Designing a nanobody against a Streptosporangiales carrier domain-containing protein

The starting design is a 118-residue nanobody set against a largely helical face of a carrier domain-containing protein from Streptosporangiales. Every structure and binding outcome here is computed, not measured.

Target: MAQPGSFTLDDLKEVMRACAGVTDSVDLDSDIADITFTDLGYDSLAVLEMAAKLQNHLGVVIPDDVAEQLPTPRALAEYVNVRLAA

Starting design: QVQLVESGGGLVQPGGSLRLSCAASGFTISDYSVTWVRQAPGKGPEWIAVILASGVIVRTDSTKGRFTISRDNAKNTLYLQMTSLKPEDTALYYCAKHDKGEYPRLYRGPGTQVTVSS

In silico complex, binder last:
């Protein structure tokens, strides 16, 4: 999980690996930051599960409606860092 | 020196509209995640909307689509267009710049007061 005061794309990839809702066909070790969650094989429910894990581990608030507006891993990581600074 | 200065607040009747501005200096606004936050008397800060560094716009559902964030990169300025204002929108509105990197840092302005009252 993220260390205090930071959240990286690699931290997010760890969460994505934990959210089993798709097959193992996705290579999360590649450059996936700007590929949509849909194209990576994550449906809307999987993204909400991701957000829930992040809220639980980091104490950041990610309402369902916000989670649905974040199309890529980069956007989600950027949003998490915005909320951690608050 | 990073500086953010909000303007455009004031007293408005319910149902009215306001456009808030946040003039940024000391950084290029399009390179960073920039947010609008409000704080009503006796309440904690409430995040409203952000333009992420990637360009993605995210906004809270709590305002029911009445508030729209935008920016003008040539003027280095962030905007919040508010419509259909309600008394519960009364708050101090401020913008914030979110630093890049491992340790998140927040730079915010002093805010502009919006008061919605009949």
């Amino acid at each position: 999980m993220a260390q205090p005061g930071s959240f990286t794309l690699d931290d997010l990839k760890e969460v994505m690996r934990a959210c089993a809702g798709v097959t193992d066909s996705v290579d999360l070790d590649s450059d996936i930051a700007d590929i949509t969650f849909t194209d990576l094989g994550y449906d809307s429910l999987a993204v909400l599960e991701m957000a829930a894990k992040l809220q639980n581990h980091l104490g950041v608030v990610i309402p369902d409606d916000v989670a649905e507006q974040l199309p890529t891993p980069r956007a989600l990581a950027e949003y998490v860092n915005v909320r951690l600074a608050a | 020196q990073v500086q953010l200065v909000e303007s455009g607040g004031g007293l408005v009747q319910p149902g009215g509209s306001l456009r808030l501005s946040c003039a940024a200096s000391g950084f290029t606004i399009s390179d960073y995640s920039v947010t609008w936050v409000r704080q009503a008397p006796g309440k904690g800060p409430e995040w409203i909307a952000v333009i992420l560094a990637s360009g993605v716009i995210v906004r809270t559902d709590s305002t029911k689509g009445r508030f729209t964030i935008s920016r003008d990169n040539a003027k280095n300025t962030l905007y919040l267009q508010m419509t259909s204002l309600k008394p519960e929108d009364t708050a101090l509105y401020y913008c914030a710049k979110h630093d890049k990197g491992e340790y998140p840092r927040l730079y915010r302005g002093p805010g502009t007061q919006v008061t919605v009252s009949s």

Numbering is sequential along each chain and follows no antibody scheme. The binder's CDR2 supplies much of the interface. Its Leu52 rests on target Ala75, Glu78 and Tyr79, Val56 on target Pro71 and Ala75, and Val58 on target Val66, Gln69 and Leu70. Binder Ser54 and Arg59 hydrogen-bond to target Glu78 and Gln69, respectively. In the framework, Trp47 covers target Val66 and Tyr79, and Asp61 makes a backbone hydrogen bond with target Asp65 despite their like charges. In CDR3, His98 meets target Val82, and Pro104 meets target Gly5. All swaps are in the binder, and each design is built on the parent, the best design so far.

Ser54→Tyr/Leu106→Trp in the binder is predicted to weaken binding. In the parent, Ser54 lies against target Arg74 and hydrogen-bonds to target Glu78, while Leu106 only grazes target Ala85. The variant cannot be placed reliably. Disturbing serine's short-range bond is a plausible cost, though either new ring could be responsible.

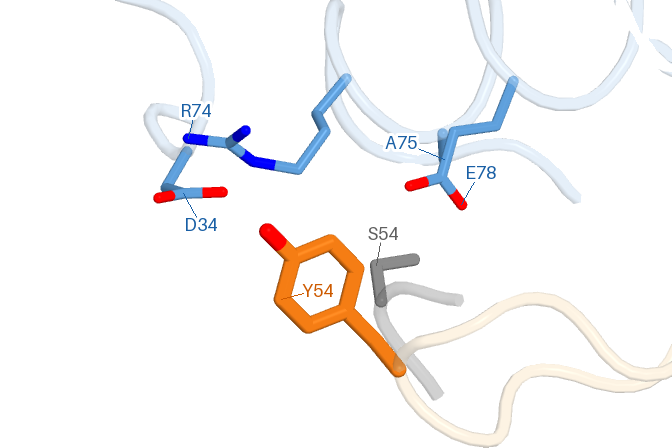
Ser54→Tyr, with the old side chain gray, the new one orange, and target residues including Arg74, Ala75 and Glu78 blue. Only one of the repeated predictions is pictured each time, with dashes for its possible hydrogen bonds; the description keeps to bonds found in a majority of the models.

The Lys100→Glu variant is expected to bind more strongly than the parent. This CDR3 lysine has no stable contact, whereas glutamate brushes target Glu78 and Asn81, and binder Val50 now meets target Val82. Bringing two glutamates together offers no charge attraction, so the benefit may be indirect, perhaps in how the loop settles. This design becomes the parent.

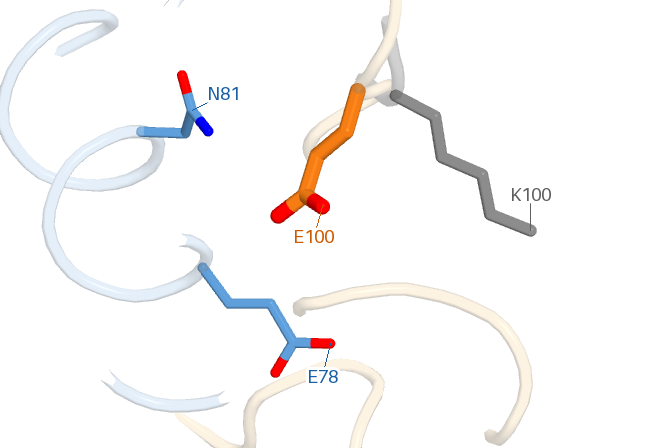
Lys100→Glu beside target Glu78 and Asn81.

For Ser33→Lys, the predicted verdict is a greatly impaired binder. The small CDR1 serine sits just within reach of target Glu78 and Val82, and with lysine no dependable pose emerges. Lysine might in principle pair with that glutamate, but there is probably too little room for its long side chain.

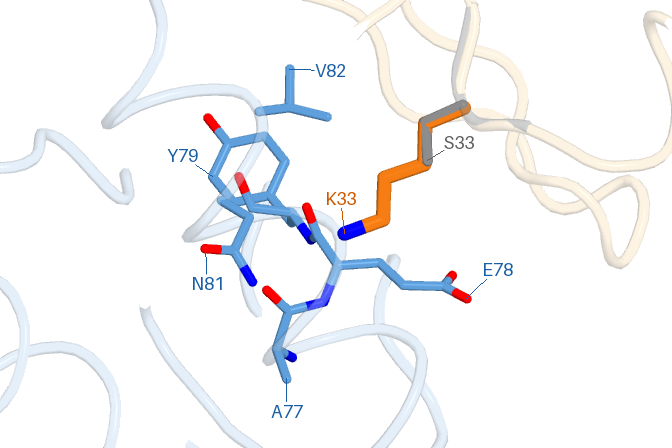
Ser33→Lys laid onto the parent's pose, near target Glu78, Tyr79 and Val82.

Leu52→Gly/Leu106→Tyr, compared with the parent, produces much looser predicted binding. Glycine removes the side chain that covers target Ala75, Glu78 and Tyr79, while tyrosine enlarges a marginal contact with target Ala85. The model finds no settled arrangement. Lost hydrophobic packing at binder position 52 is the likelier cause, though the swaps are not separated.

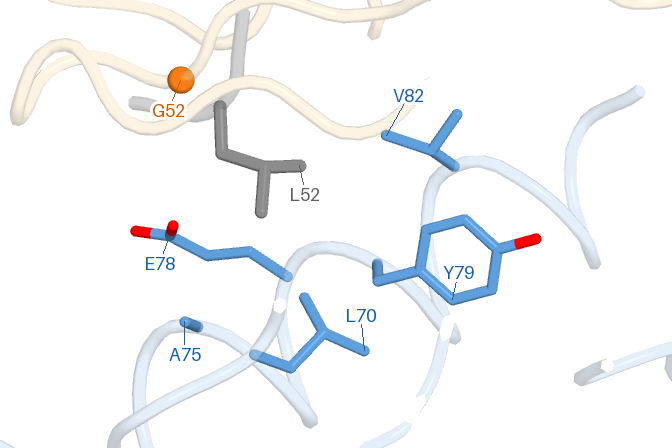
Leu52→Gly laid onto the parent's pose, facing target Ala75, Glu78 and Tyr79.

Next under evaluation is Ser33→Ile/Val56→Asp/Ile57→Ala, modelled as a far looser binder than the parent. Its placement is uncertain. Aspartate puts a charge where valine covers nonpolar target Pro71 and Ala75, which is probably costly. Added bulk near target Glu78 and Val82, or trimming Ile57 beside target Gln69, may also matter.

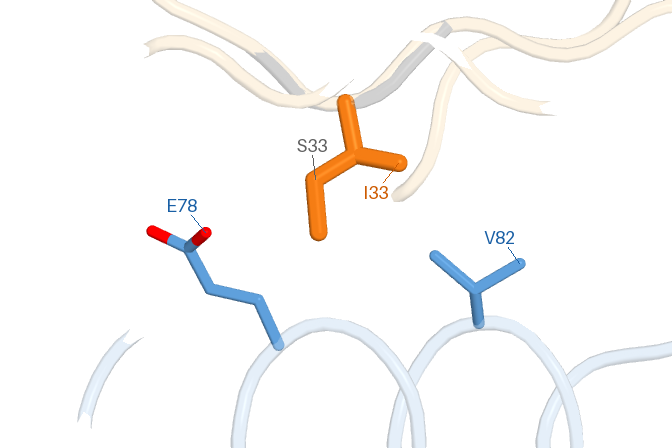
Ser33→Ile overlaid on the parent's pose, with target Glu78 and Val82.

Ala53→Lys/Glu100→Tyr weakens computed binding. Both original residues lie at the fringe of target Glu78, with Glu100 also near target Asn81. The design gives up the previously helpful glutamate, which may explain the decline, but without a trustworthy pose the lysine's part is unknown.

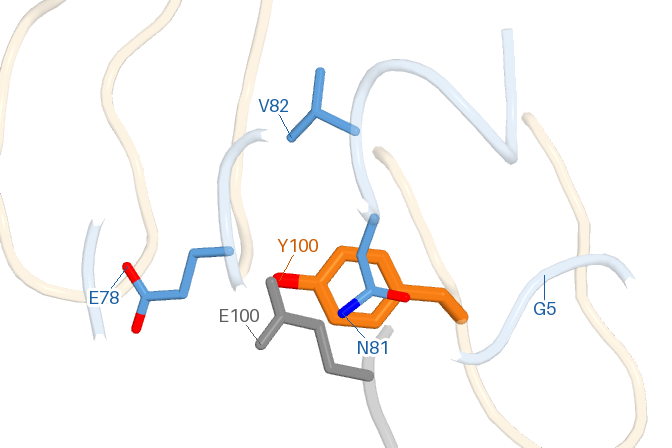
Glu100→Tyr with target Gly5, Glu78, Asn81 and Val82.

The Val50→Ile/Leu52→Ile/Gly101→Thr variant is expected to bind far more weakly than the parent. No clear pose survives. Val50 on target Val82 and Leu52 on the same helical stretch both stay hydrophobic, so their shape may matter. Alternatively, threonine may restrict CDR3 where flexible Gly101 skims target Ser6.

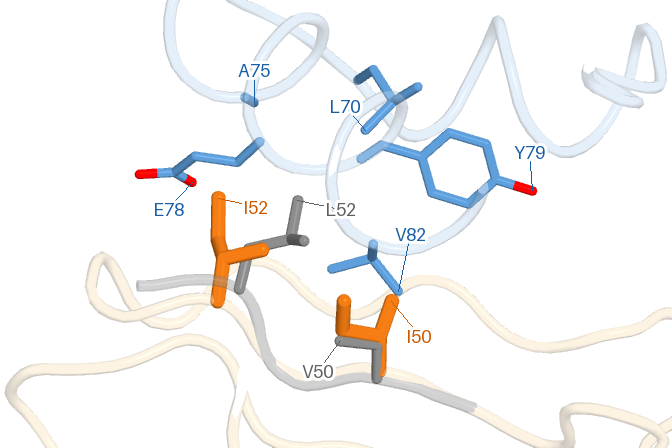
Leu52→Ile and Val50→Ile overlaid on the parent's pose, near target Ala75, Glu78, Tyr79 and Val82.

For Glu100→Arg, the computed verdict is an impaired binder. The light contacts with target Glu78 and Asn81 disappear, and arginine, like the original lysine, finds no lasting partner. Glutamate thus outperforms both positive residues, although its sparse contacts do not show why.

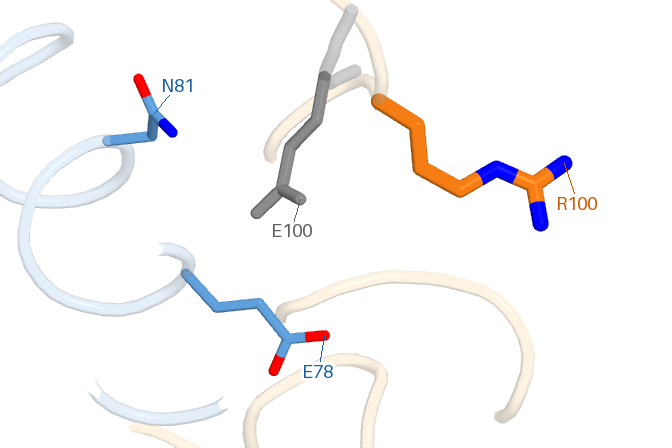
Glu100→Arg beside target Glu78 and Asn81.

Ala53→Arg/His98→Tyr, compared with the parent, produces much tighter predicted binding. Where histidine lies on target Val82, tyrosine spans target Asn81, Val82 and Ala85, and binder Leu106 settles onto target Ala85 and Ala86. Arginine, like alanine, only grazes target Glu78. The contacts suggest that the larger ring helps by covering more of the helix, though neither swap is tested alone. Both pass into the new parent.

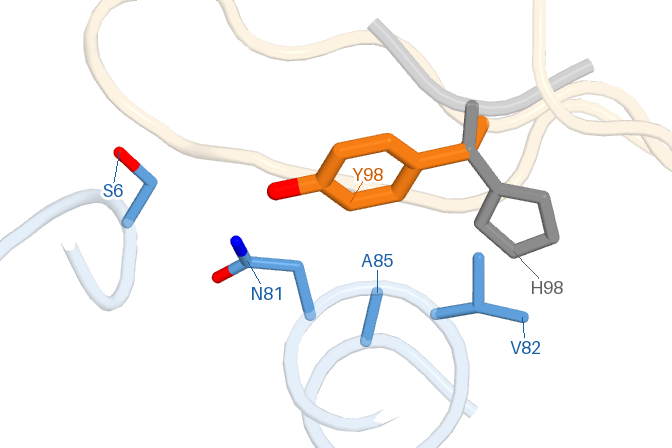
His98→Tyr with target Ser6, Asn81, Val82 and Ala85.

Now it is Val58→Tyr that is evaluated, and the result is a far looser binder in the model. Tyrosine keeps valine's contacts with target Val66, Gln69, Leu70 and Tyr79 and adds a hydrogen bond to that glutamine's backbone. But the pose shifts. Binder Trp47 leaves target Val66 and Tyr79 for Val82, binder Leu52 loses target Tyr79, and binder Arg53 approaches the like-charged target Arg74. The ring apparently fits only by displacing its neighbours.

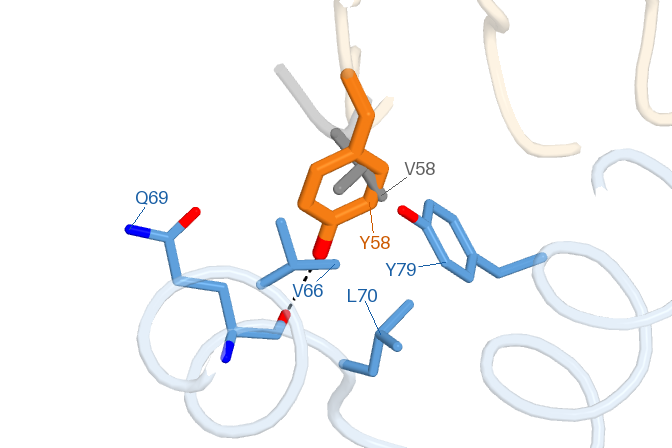
Val58→Tyr among target Val66, Gln69, Leu70 and Tyr79.

Pro104→Trp in the binder greatly weakens predicted binding. Proline rests on target Gly5, whereas tryptophan reaches target Pro4, Gly5, Asn81 and Ala85 and hydrogen-bonds to the glycine's backbone. These added contacts do not explain the loss. Proline's rigid ring may be needed to shape CDR3.

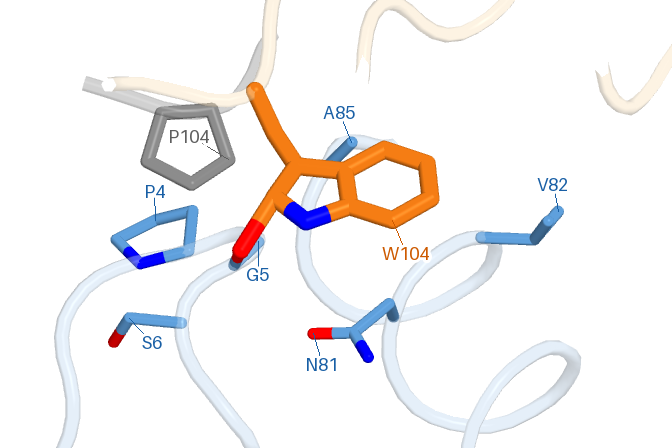
Pro104→Trp near target Pro4, Gly5, Asn81 and Ala85.

The Arg59→Leu/Tyr98→Leu/Arg105→Lys variant is expected to bind more weakly than the parent. Position 59 loses its backbone hydrogen bond to target Gln69, and position 98 no longer reaches target Ala85, which position 105 still just brushes. Binder Trp47 also loses target Val66 and Tyr79, and binder Val58 loses target Leu70. New contacts from Val50 to target Tyr79 and from Glu100 to target Ser6 and Asn81 apparently do not compensate.

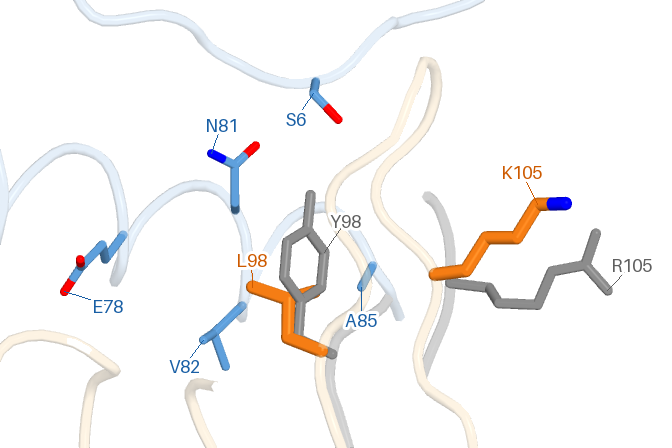
Tyr98→Leu and Arg105→Lys near target Asn81, Val82 and Ala85.

For Val56→Leu/Val58→Tyr/Glu100→Gln, the predicted verdict is a severely impaired binder. Its pose is unresolved. Both CDR2 valines grow, one against target Pro71 and Ala75 and the other beside target Tyr79, while position 100 loses its charge near target Ser6. Tyr58 is already harmful alone and could account for much of this.

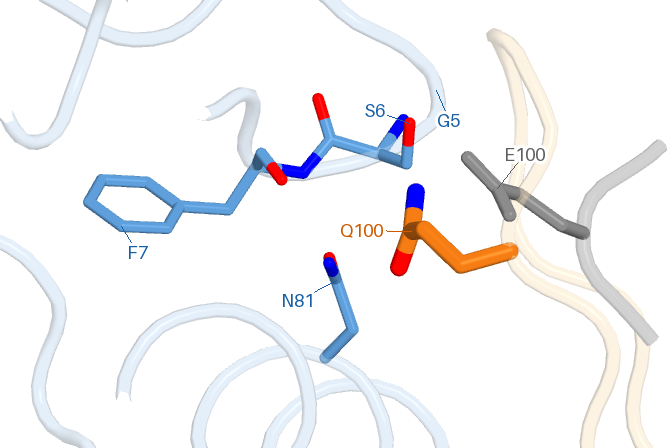
Glu100→Gln laid onto the parent's pose, with target Gly5, Ser6, Phe7 and Asn81.

Leu52→Phe/Arg59→Asp/Leu106→Ile, compared with the parent, produces much looser computed binding. No convincing complex forms. Phenylalanine may crowd leucine's site on target Ala75, Glu78 and Tyr79, but the design also reverses a charge beside target Gln69 and changes the branching against target Ala85 and Ala86.

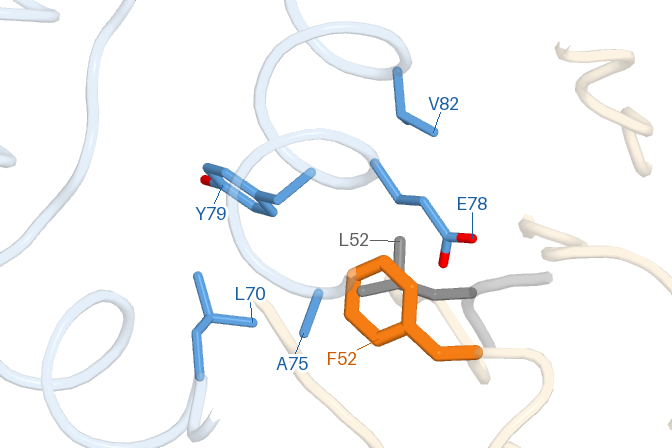
Leu52→Phe facing target Ala75, Glu78 and Tyr79.

Under evaluation next is Ser33→Asp/Ile57→Leu/Tyr98→Ile, predicted to be a far looser binder than the parent. It cannot be positioned with confidence. The ring spanning target Asn81, Val82 and Ala85 is gone, and a charge arrives near that nonpolar valine. Either seems more consequential than altering Ile57's faint contact with target Gln69.

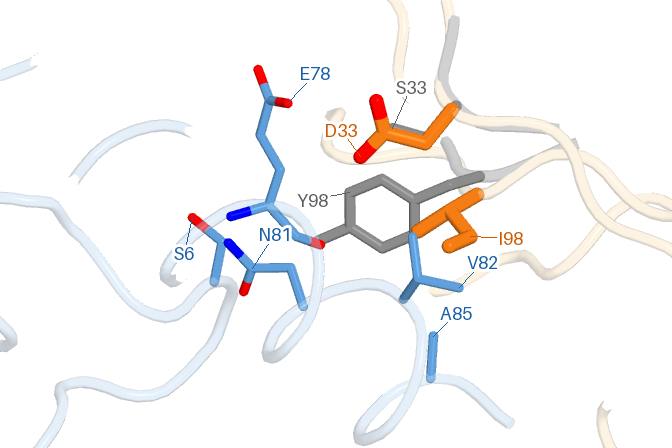
Tyr98→Ile and Ser33→Asp overlaid on the parent's pose, near target Glu78, Asn81, Val82 and Ala85.

Thr35→Ser/Leu52→Tyr sharply weakens modelled binding. Thr35 in CDR1 only skims target Val82, whereas Leu52 is seated on target Ala75, Glu78 and Tyr79. The variant has no reliable pose, as with the earlier replacements of Leu52. This suggests a site suited to leucine's shape, although each replacement comes with other swaps.

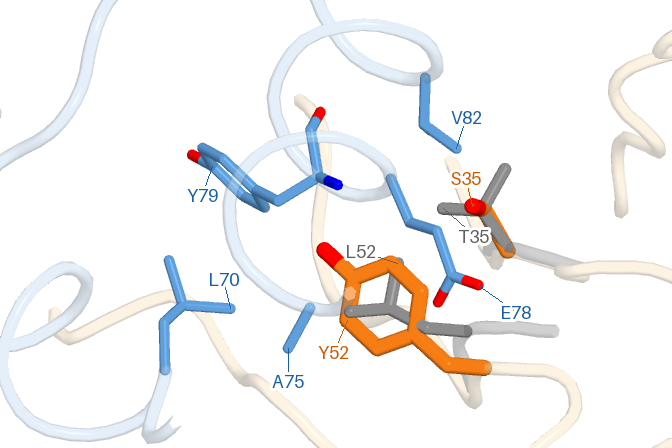
Leu52→Tyr and Thr35→Ser laid onto the parent's pose, near target Ala75, Glu78, Tyr79 and Val82.

The Arg53→Ala/Ile57→His/Glu102→Tyr variant is expected to bind more strongly than the parent. Positions 53 and 57 keep their light contacts with target Glu78 and Gln69, and position 102 moves from grazing target Gly5 to grazing target Pro4. Binder Thr35 closes onto target Val82, while binder Val58 loses target Val66. These small changes do not clearly explain the gain, but Arg53 is evidently dispensable here. This design becomes the parent.

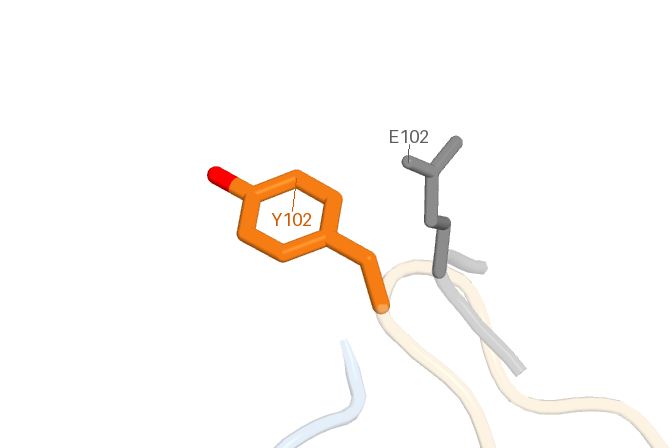
Glu102→Tyr, with no target residue close enough to be drawn.

For Ser33→Ile/Leu106→Val, the computed verdict is a greatly impaired binder. The pose becomes uncertain. Isoleucine may crowd the space beside target Glu78 and Val82, and valine may be too short to keep leucine's hold on target Ala85 and Ala86. The parent is retained.

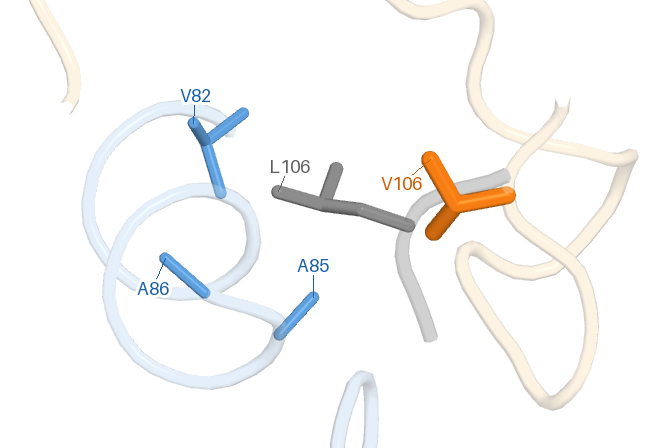
Leu106→Val with target Val82, Ala85 and Ala86.

The best design overall carries Ile57→His/His98→Tyr/Lys100→Glu/Glu102→Tyr, with position 53 back at alanine. It is predicted to bind far better than the start, and its interface is modelled with confidence.

Final design: QVQLVESGGGLVQPGGSLRLSCAASGFTISDYSVTWVRQAPGKGPEWIAVILASGVHVRTDSTKGRFTISRDNAKNTLYLQMTSLKPEDTALYYCAKYDEGYYPRLYRGPGTQVTVSS

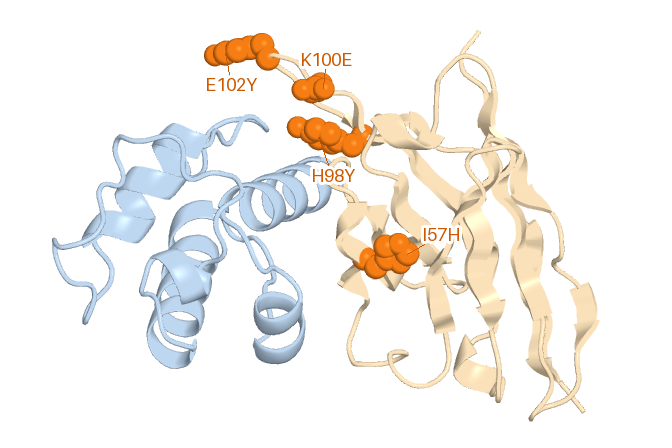
The whole final complex, with the target pale blue, the binder pale orange, and side chains that differ from the start as orange spheres.

Against this target, the predictions favor a closely fitted hydrophobic surface. Binder Trp47, Leu52 and Val58 gather around target Tyr79, Val56 covers target Pro71 and Ala75, and Thr35 and Val50 meet target Val82. Hydrogen bonds accompany this packing, from the small polar Ser54 to target Glu78, and through backbone links from Arg59 and Asp61 to target Gln69 and Asp65.

In CDR3, they favor tyrosine at 98 across target Asn81, Val82 and Ala85, leucine at 106 on the target's terminal alanines, and Tyr103 and Pro104 against the target's N-terminal loop. Glutamate is preferred to a positive residue at binder position 100, while His57 and Tyr102 are supported only as part of a combination.

The predictions argue against tyrosine at binder position 58 and tryptophan at 104, even though both add contacts. They also favor keeping serine at 33 and, on the evidence of combined swaps, leucine at 52 and valine at 56. Extra bulk is best avoided wherever it would disturb the packing already in place.